Editing a minibinder against a mannose-binding lectin

The target is a mannose-binding lectin from leotiomyceta, or possibly one domain of it.

Target sequence: MGKQSQTDFHGENTHHPFTLYPTDGTSRVKTIEVWAGWGSGDAEGYWVLKGIQLTWFNGDVDKVYNHPKDNDKYSSYTFEKEEHASWSIRAGSRIVRFDIDTSTGHHWDCGEDGGPLFQHVANGFLVGFEGSAGWEVDYLSFRYETLD

Starting binder: VLTYAEAVRRLRAMKTDKERVRFADRLYREDDRYNLIGQAAYEEWQRAGLKSYAANIDIFLARVEALQ

Predicted complex (target, then binder):
Amino acid sequence: MGKQSQTDFHGENTHHPFTLYPTDGTSRVKTIEVWAGWGSGDAEGYWVLKGIQLTWFNGDVDKVYNHPKDNDKYSSYTFEKEEHASWSIRAGSRIVRFDIDTSTGHHWDCGEDGGPLFQHVANGFLVGFEGSAGWEVDYLSFRYETLD
Amino acid sequence: VLTYAEAVRRLRAMKTDKERVRFADRLYREDDRYNLIGQAAYEEWQRAGLKSYAANIDIFLARVEALQ
Repeated sequence: MGKQSQTDFHGENTHHPFTLYPTDGTSRVKTIEVWAGWGSGDAEGYWVLKGIQLTWFNGDVDKVYNHPKDNDKYSSYTFEKEEHASWSIRAGSRIVRFDIDTSTGHHWDCGEDGGPLFQHVANGFLVGFEGSAGWEVDYLSFRYETLD
Repeated sequence: VLTYAEAVRRLRAMKTDKERVRFADRLYREDDRYNLIGQAAYEEWQRAGLKSYAANIDIFLARVEALQ
């Protein structure tokens, strides 16, 4: 296993802390599932990330998705075992969008265009997330295994 | 597309913080100059520990104004 790294946080550190890490601390994420939708309260009128579920290659599953709505939009990506990615993010007061380009030539994105774009914040194998969430995903940092 | 002077003028004319945020978001999408300024303003807002996201847009506006 390569070294792990952690990105800077984006978003606003409000509401409740969460982690999405594998129980062994090292398993790579196999599938990411994301729900996006209209925010509430201070996020009303903005389309933002509302939920994230991770499935790891070791079989673990965990999620943060505190305020599901029927009209939330679902998207997912399943990695091949040795497939790694370059991650870009958009964020305002909430996390808004992920974009990835993978080592196998795939592109995947979720969410919409809000906030400034931060390109290539992580490059490697996703291991997990930590941050904070209320009804939306407020604050996020990536943990990933580097390519070296 | 918009000059810095026009962007400042439009942002100042908007009546709500939500309007200003949406307009800035459009600028970020449409023009890399504004996206880079937006990144810098966002990072300054985070470092300052300011509670209101609207304060980020005030920083963005001030930075654009300094460049015109």

All structures and all effects of edits described here are computed predictions, not measurements.

1. With G38S, the binder is predicted to engage the target less readily. Binder G38 lies in helix 3 and only grazes target P116, yet with serine there the binder can no longer be placed reliably. The helix may run too close to the target to leave room for even a small side chain. The starting design remains the baseline.

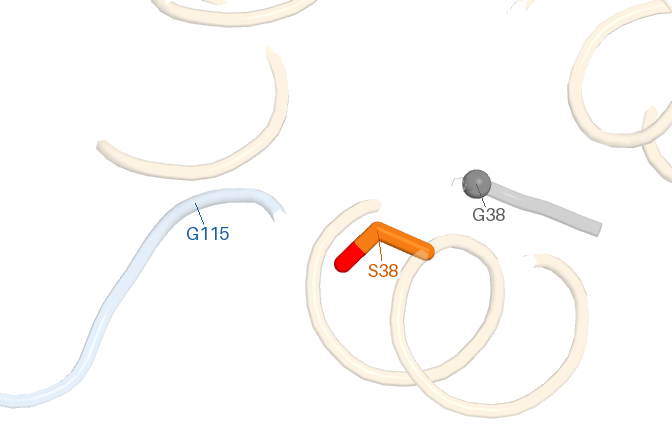
G38S near target G115, with the old side chain in gray, the new one in orange and target residues in blue. Dashes in these pictures mark polar contacts in a single prediction; the discussion ignores those that don't recur across predictions.

2. Following G38K/K51H, the modelled complex shows impaired binding. Binder G38 and the loop residue K51 make only glancing contact with target P116 and E12, respectively, and the variant has no well-defined binding mode. Crowding at position 38 would fit both serine and lysine, though K51H may share the blame. Neither edit is kept.

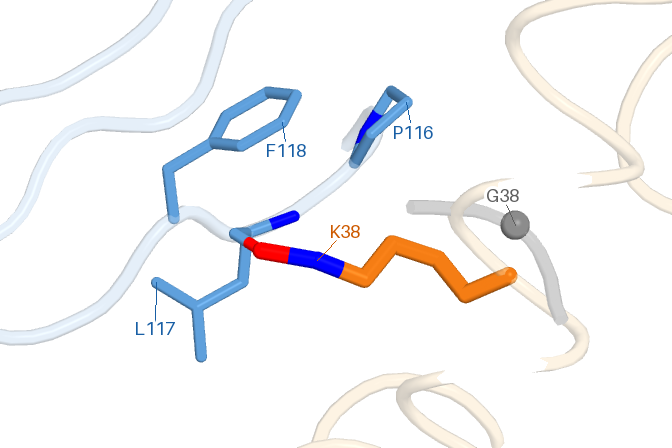
G38K beside target P116, L117 and F118.

3. For Q46M, the prediction flags a possible loss of affinity. Binder Q46, in helix 3, hydrogen-bonds to the backbone of target F9 and G11. Methionine has similar reach but no amide to make those bonds, which probably explains why the docking becomes uncertain. Glutamine stays.

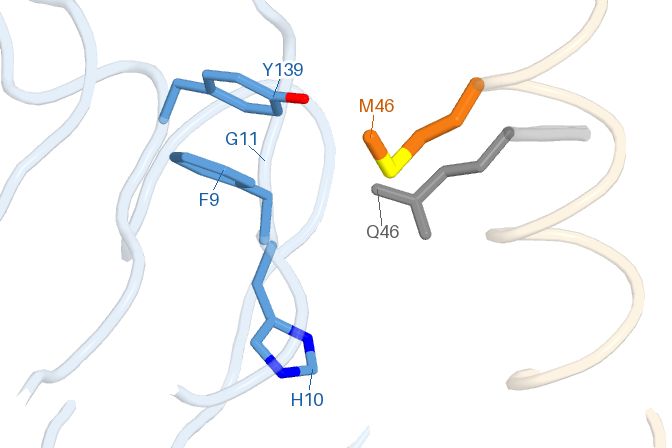
Q46M with target F9, H10, G11 and Y139.

4. The V21I variant is predicted to bind far more avidly than the baseline. Binder V21, in helix 2, rests against target Y46, and isoleucine keeps the same partner. Its extra carbon may cover the aromatic ring more fully while preserving the β-branched shape, although the contacts alone do not explain so large a gain. V21I is carried forward.

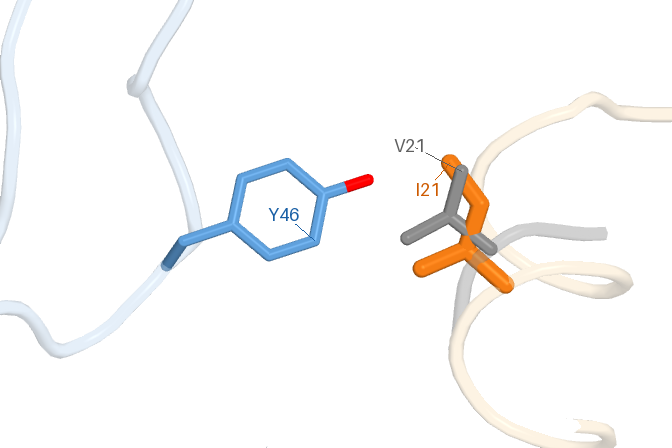
V21I next to target Y46.

5. Y28R/L50K in the binder is expected to lower affinity sharply. Binder Y28, in helix 2, lies against target G115 and P116, whereas the binder's loop residue L50 has no consistent partner. The variant finds no dependable placement. Glycine and proline make a good seat for an aromatic ring, so losing the tyrosine is the likelier cause, but the pair cannot be separated. Both edits are dropped.

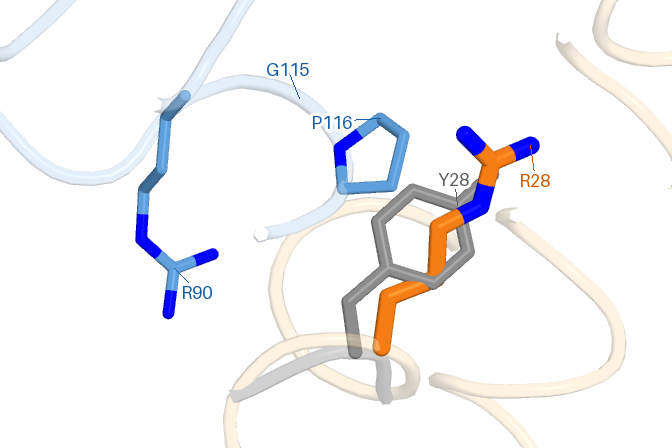
Y28R with target R90, G115 and P116, the variant superimposed on the earlier design's pose.

6. When D25N is applied, modelled binding weakens. Like the aspartate it replaces in helix 2, binder N25 sits against target G114 and hydrogen-bonds to the backbone of G115. Elsewhere, binder W45 loses its contact with target E12. Removing the charge may subtly shift the binder, but the local contacts offer no explanation. The baseline keeps D25.

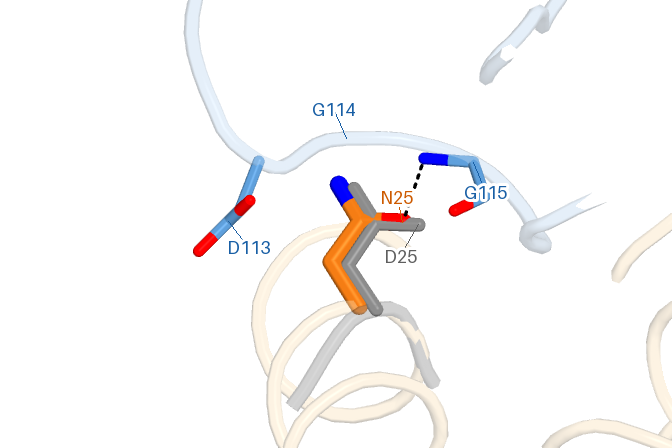
D25N alongside target D113, G114 and G115.

7. Carrying Y42F, the binder is predicted to bind much less readily. Binder Y42, in helix 3, nestles among target A91, G92, P116 and F118 and hydrogen-bonds to the backbone of G11 and G92. Phenylalanine lacks only the hydroxyl, yet no convincing complex emerges. This suggests that the site needs a polar group on the ring to satisfy the target's backbone. The edit is discarded.

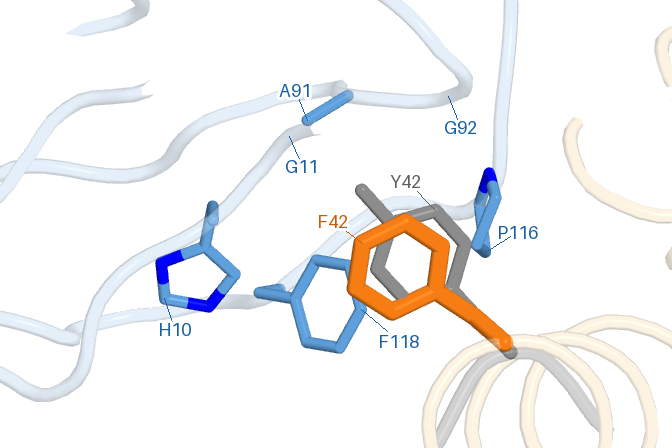
Y42F among target H10, G11, A91, G92, P116 and F118.

8. Following E43K/L50V, the computed complex shows improved binding. In helix 3, binder E43 only brushes target F118, while K43 settles against it, plausibly laying its methylene groups along the ring. Binder position 50 has no lasting contact as either leucine or valine. That points toward the lysine without isolating its effect, and both edits join the baseline.

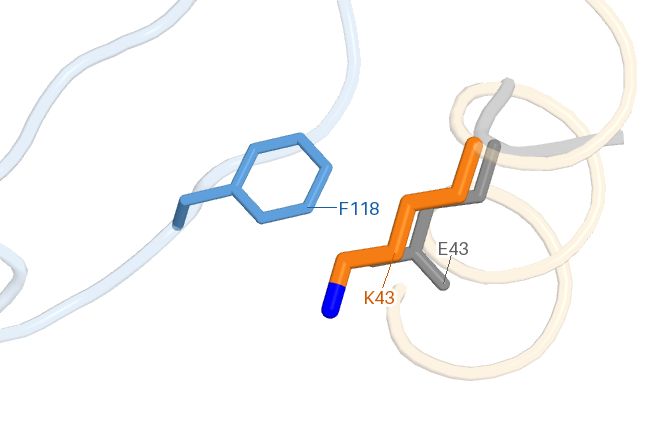
E43K beside target F118.

9. Y28M/Q46K raises the prospect of a large loss in predicted affinity. It removes both the binder ring that covers target G115 and P116 and the amide that bonds to target F9 and G11. The new arrangement is too uncertain to read. Two flexible chains probably reproduce neither the flat surface nor the hydrogen-bond geometry, and the baseline stands.

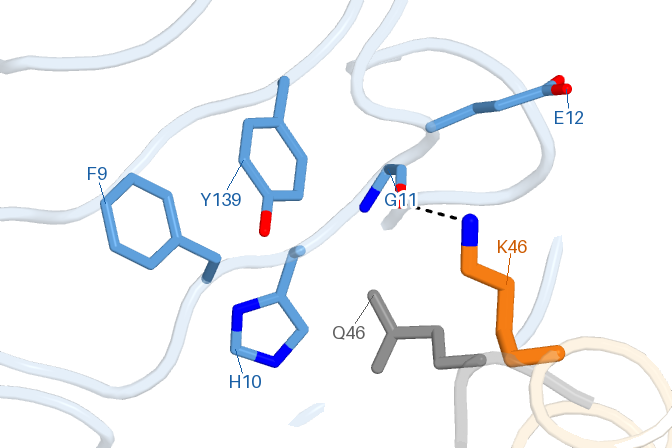
Q46K with target F9, H10, G11, E12 and Y139.

10. The I21M/N35D variant is expected to bind far less avidly than the baseline. Binder I21 leans on target Y46, and binder N35, in helix 3, both touches target L117 and hydrogen-bonds to its backbone. The variant has no settled orientation. Methionine may fit less snugly, and aspartate cannot donate a hydrogen bond as asparagine can. Either could matter, and neither is retained.

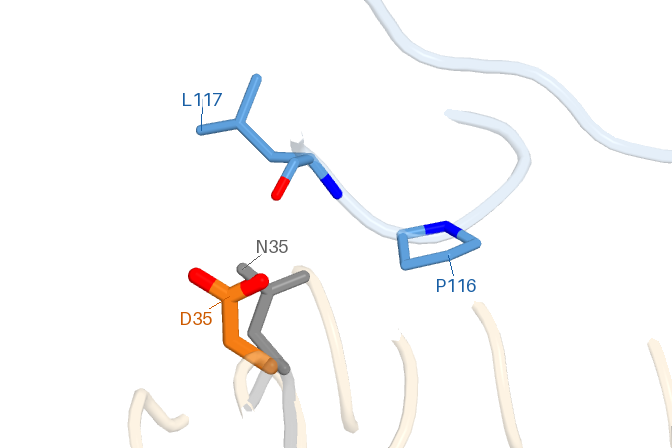
N35D near target P116 and L117, the variant overlaid on the earlier design's pose.

11. Y42N in the binder is expected to cut affinity steeply. Binder N42 still reaches target F118, but it loses the packing with A91, G92 and P116 and the backbone bonds to G11 and G92. Asparagine is polar but apparently too short to span the site. Taken with Y42F, this argues that neither polarity nor a ring suffices alone. The baseline is unchanged.

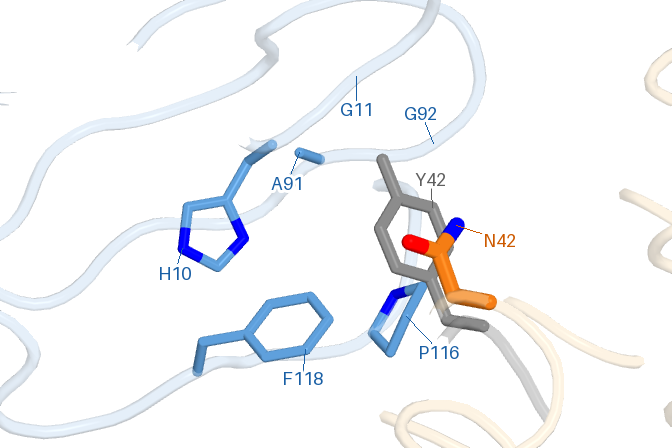
Y42N surrounded by target H10, G11, A91, G92, P116 and F118.

12. With D25R/Q46M applied, the predicted hold on the target weakens greatly. Binder D25 ordinarily meets target G114 and G115, and binder Q46 bonds to target F9 and G11, but no trustworthy contacts can be assigned to their replacements. Q46M is already unfavorable alone, and a long cation in place of a short acid may add to the damage. Both edits are set aside.

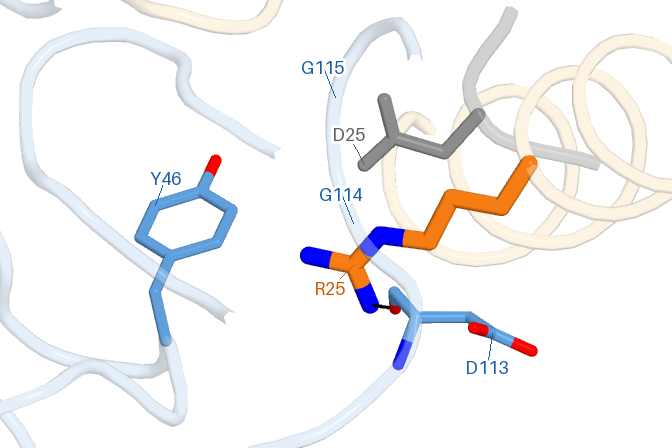
D25R with target Y46, D113, G114 and G115.

13. Given R29H, the binder is computed to bind far less readily. Binder R29, in helix 2, lies along target D113 and hydrogen-bonds to its backbone, whereas histidine merely skims target D113 and R90. Arginine's reach, and perhaps its positive charge beside an acidic residue, seem to be what histidine cannot supply. Arginine stays.

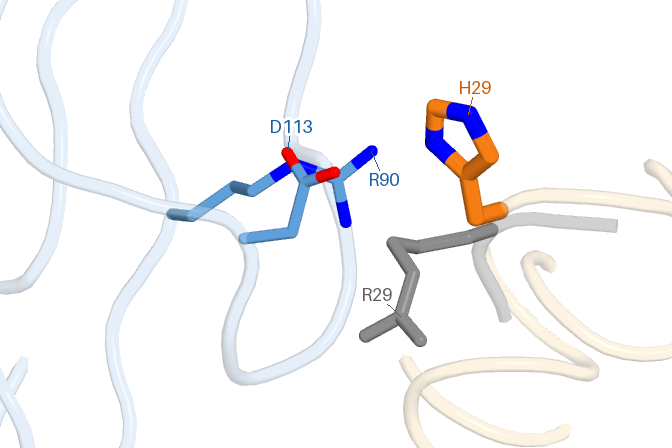
R29H near target R90 and D113.

14. Following Y42H, the predicted complex shows stronger binding. Binder H42 keeps the backbone bond to target G11 and fits against G11, A91, G92 and F118, giving up the bond to G92 and the contact with P116. Meanwhile binder R22 gains a hydrogen bond to the backbone of target G45, and binder K43 leaves target F118. Like tyrosine, and unlike phenylalanine or asparagine, histidine combines a ring with a hydrogen-bonding group, and its smaller size may let the binder seat differently. Y42H enters the baseline.

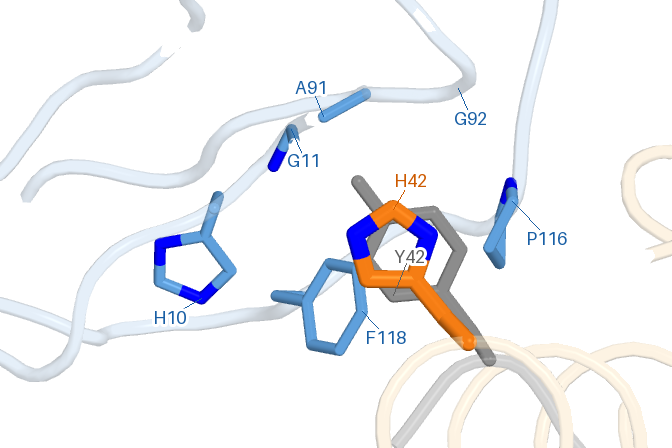
Y42H among target H10, G11, A91, G92, P116 and F118.

15. For Y28T/Y53T, the prediction signals a possible steep fall in affinity. Binder Y28 covers target G115 and P116, and binder Y53, in helix 4, covers target G92 and S93. With two threonines the binder's position is unresolved. These short, branched side chains probably leave gaps and are less comfortable in helices, though the loss cannot be apportioned between them. Neither is adopted.

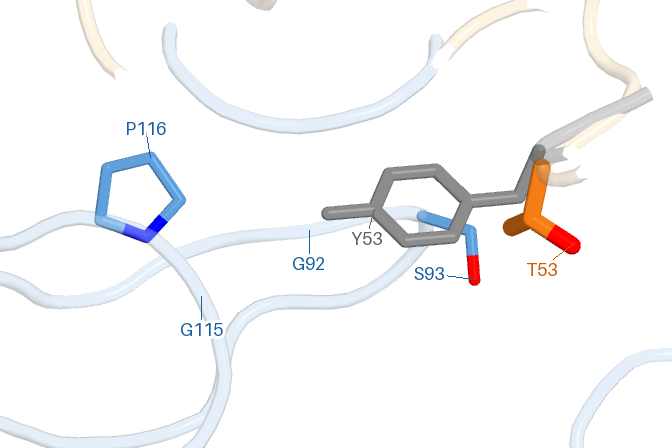
Y53T with target G92, S93, G115 and P116, the variant aligned onto the earlier design's pose.

16. The Y28F variant is predicted to bind less avidly than the baseline. Binder F28 rests on target G115 and P116 just as tyrosine does, so the ring appears sufficient for that packing. The hydroxyl has no identified hydrogen bond to the target, and the contacts leave its advantage unexplained. Tyrosine is retained.

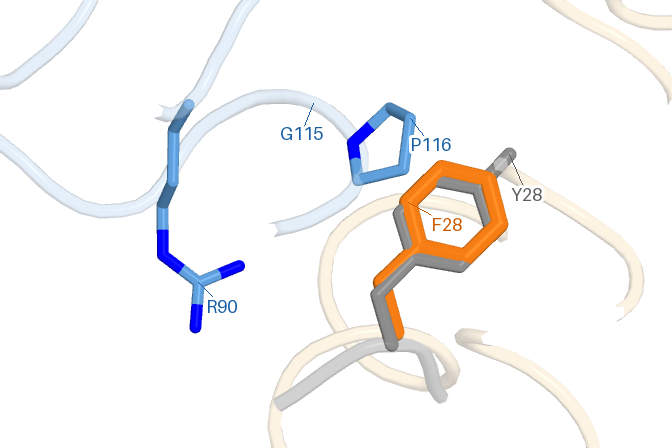
Y28F beside target R90, G115 and P116.

17. K18R/S52G in the binder is expected to raise affinity. In helix 2, binder R18 does what lysine does, bonding to the backbone of target E44 and lying against Y46. In the binder's loop, S52 has no regular partner, but G52 hydrogen-bonds through its own backbone to target E12. Glycine may let the loop turn toward that glutamate, and arginine may offer the target's tyrosine a broader face. Neither edit is tested alone, and both are carried forward.

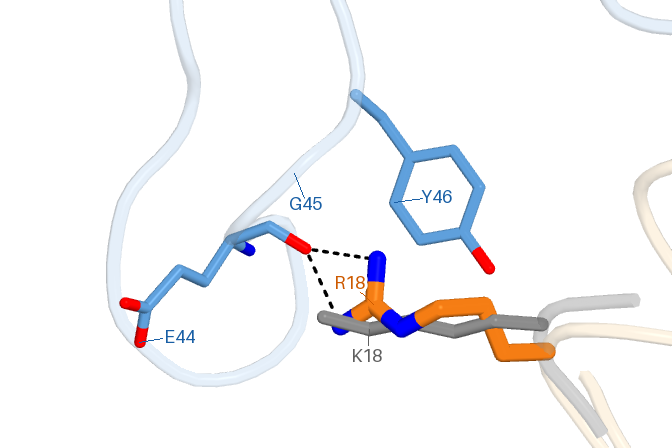
K18R with target E44, G45 and Y46.

18. Once Y28Q/H42Y is applied, computed binding becomes much weaker. The variant takes the binder's ring away from target G115 and P116 and restores tyrosine beside target G11, A91, G92 and F118, and it cannot be docked with any certainty. The reversal undoes an earlier gain, and every variant lacking a ring at binder position 28 has fared badly, so both edits may contribute. The baseline holds.

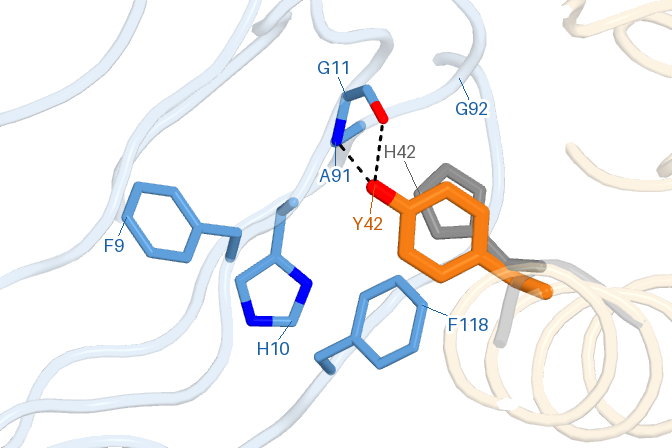
H42Y among target F9, H10, G11, A91, G92 and F118.

19. With Y28F/Y53E, the binder is predicted to bind about as before. Binder F28 stays on target G115 and P116. Binder E53 keeps the packing against target G92 and S93 and adds hydrogen bonds to the backbone and side chain of S93. Binder W45 also picks up target G92 and S93, while binder R18 slips off target Y46. Since Y28F alone costs something in an earlier baseline, the glutamate may be compensating. With no net gain, neither edit is kept.

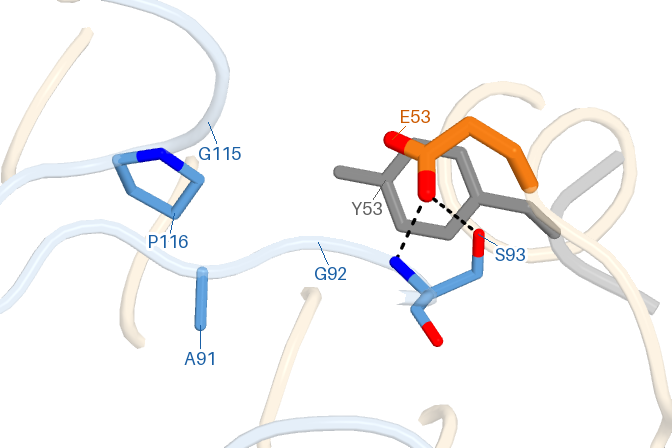
Y53E with target A91, G92, S93, G115 and P116.

The best design overall is variant 17, which carries K18R/V21I/Y42H/E43K/L50V/S52G relative to the start. It is predicted to bind far better than the starting binder, and its interface is modelled with confidence.

Final binder: VLTYAEAVRRLRAMKTDRERIRFADRLYREDDRYNLIGQAAHKEWQRAGVKGYAANIDIFLARVEALQ

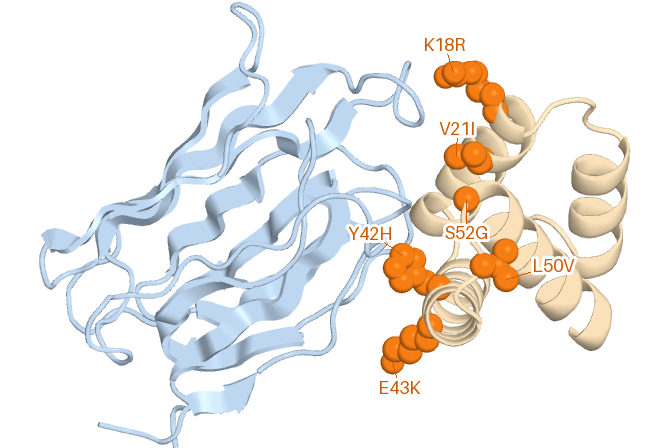
The whole final complex, with the target in pale blue, the binder in pale orange and the side chains that differ from the start as orange spheres.

The predictions favor a binder that hydrogen-bonds to the backbone of this target's loops and packs closely around those bonds. In binder helix 3, position 42 does best with a ring that can also bond to target G11, histidine ahead of tyrosine. Amides flank it, with binder Q46 reaching the backbone of target F9 and G11, and binder N35 and Q39 that of target L117. Binder W45 covers target G11 and E12, though neither it nor Q39 is ever varied.

In binder helix 2, the favored set is isoleucine at 21 against target Y46, aspartate at 25 beside target G114 and G115, tyrosine at 28 over target G115 and P116, and arginine at 29 against target D113. A long basic residue at binder position 18 reaches target E44 and Y46. In helix 4, binder position 53 meets target G92 and S93 as tyrosine, with glutamate a possible alternative. Binder R18, K43, V50 and G52 all arrive in paired edits, so their individual worth is uncertain.

The predictions argue against adding a side chain at binder position 38, removing either the ring or the polar group at 42, putting methionine at 46, neutralizing 25 or shortening 29 to histidine. Giving up the ring at 28 also looks costly, although that evidence comes entirely from paired edits.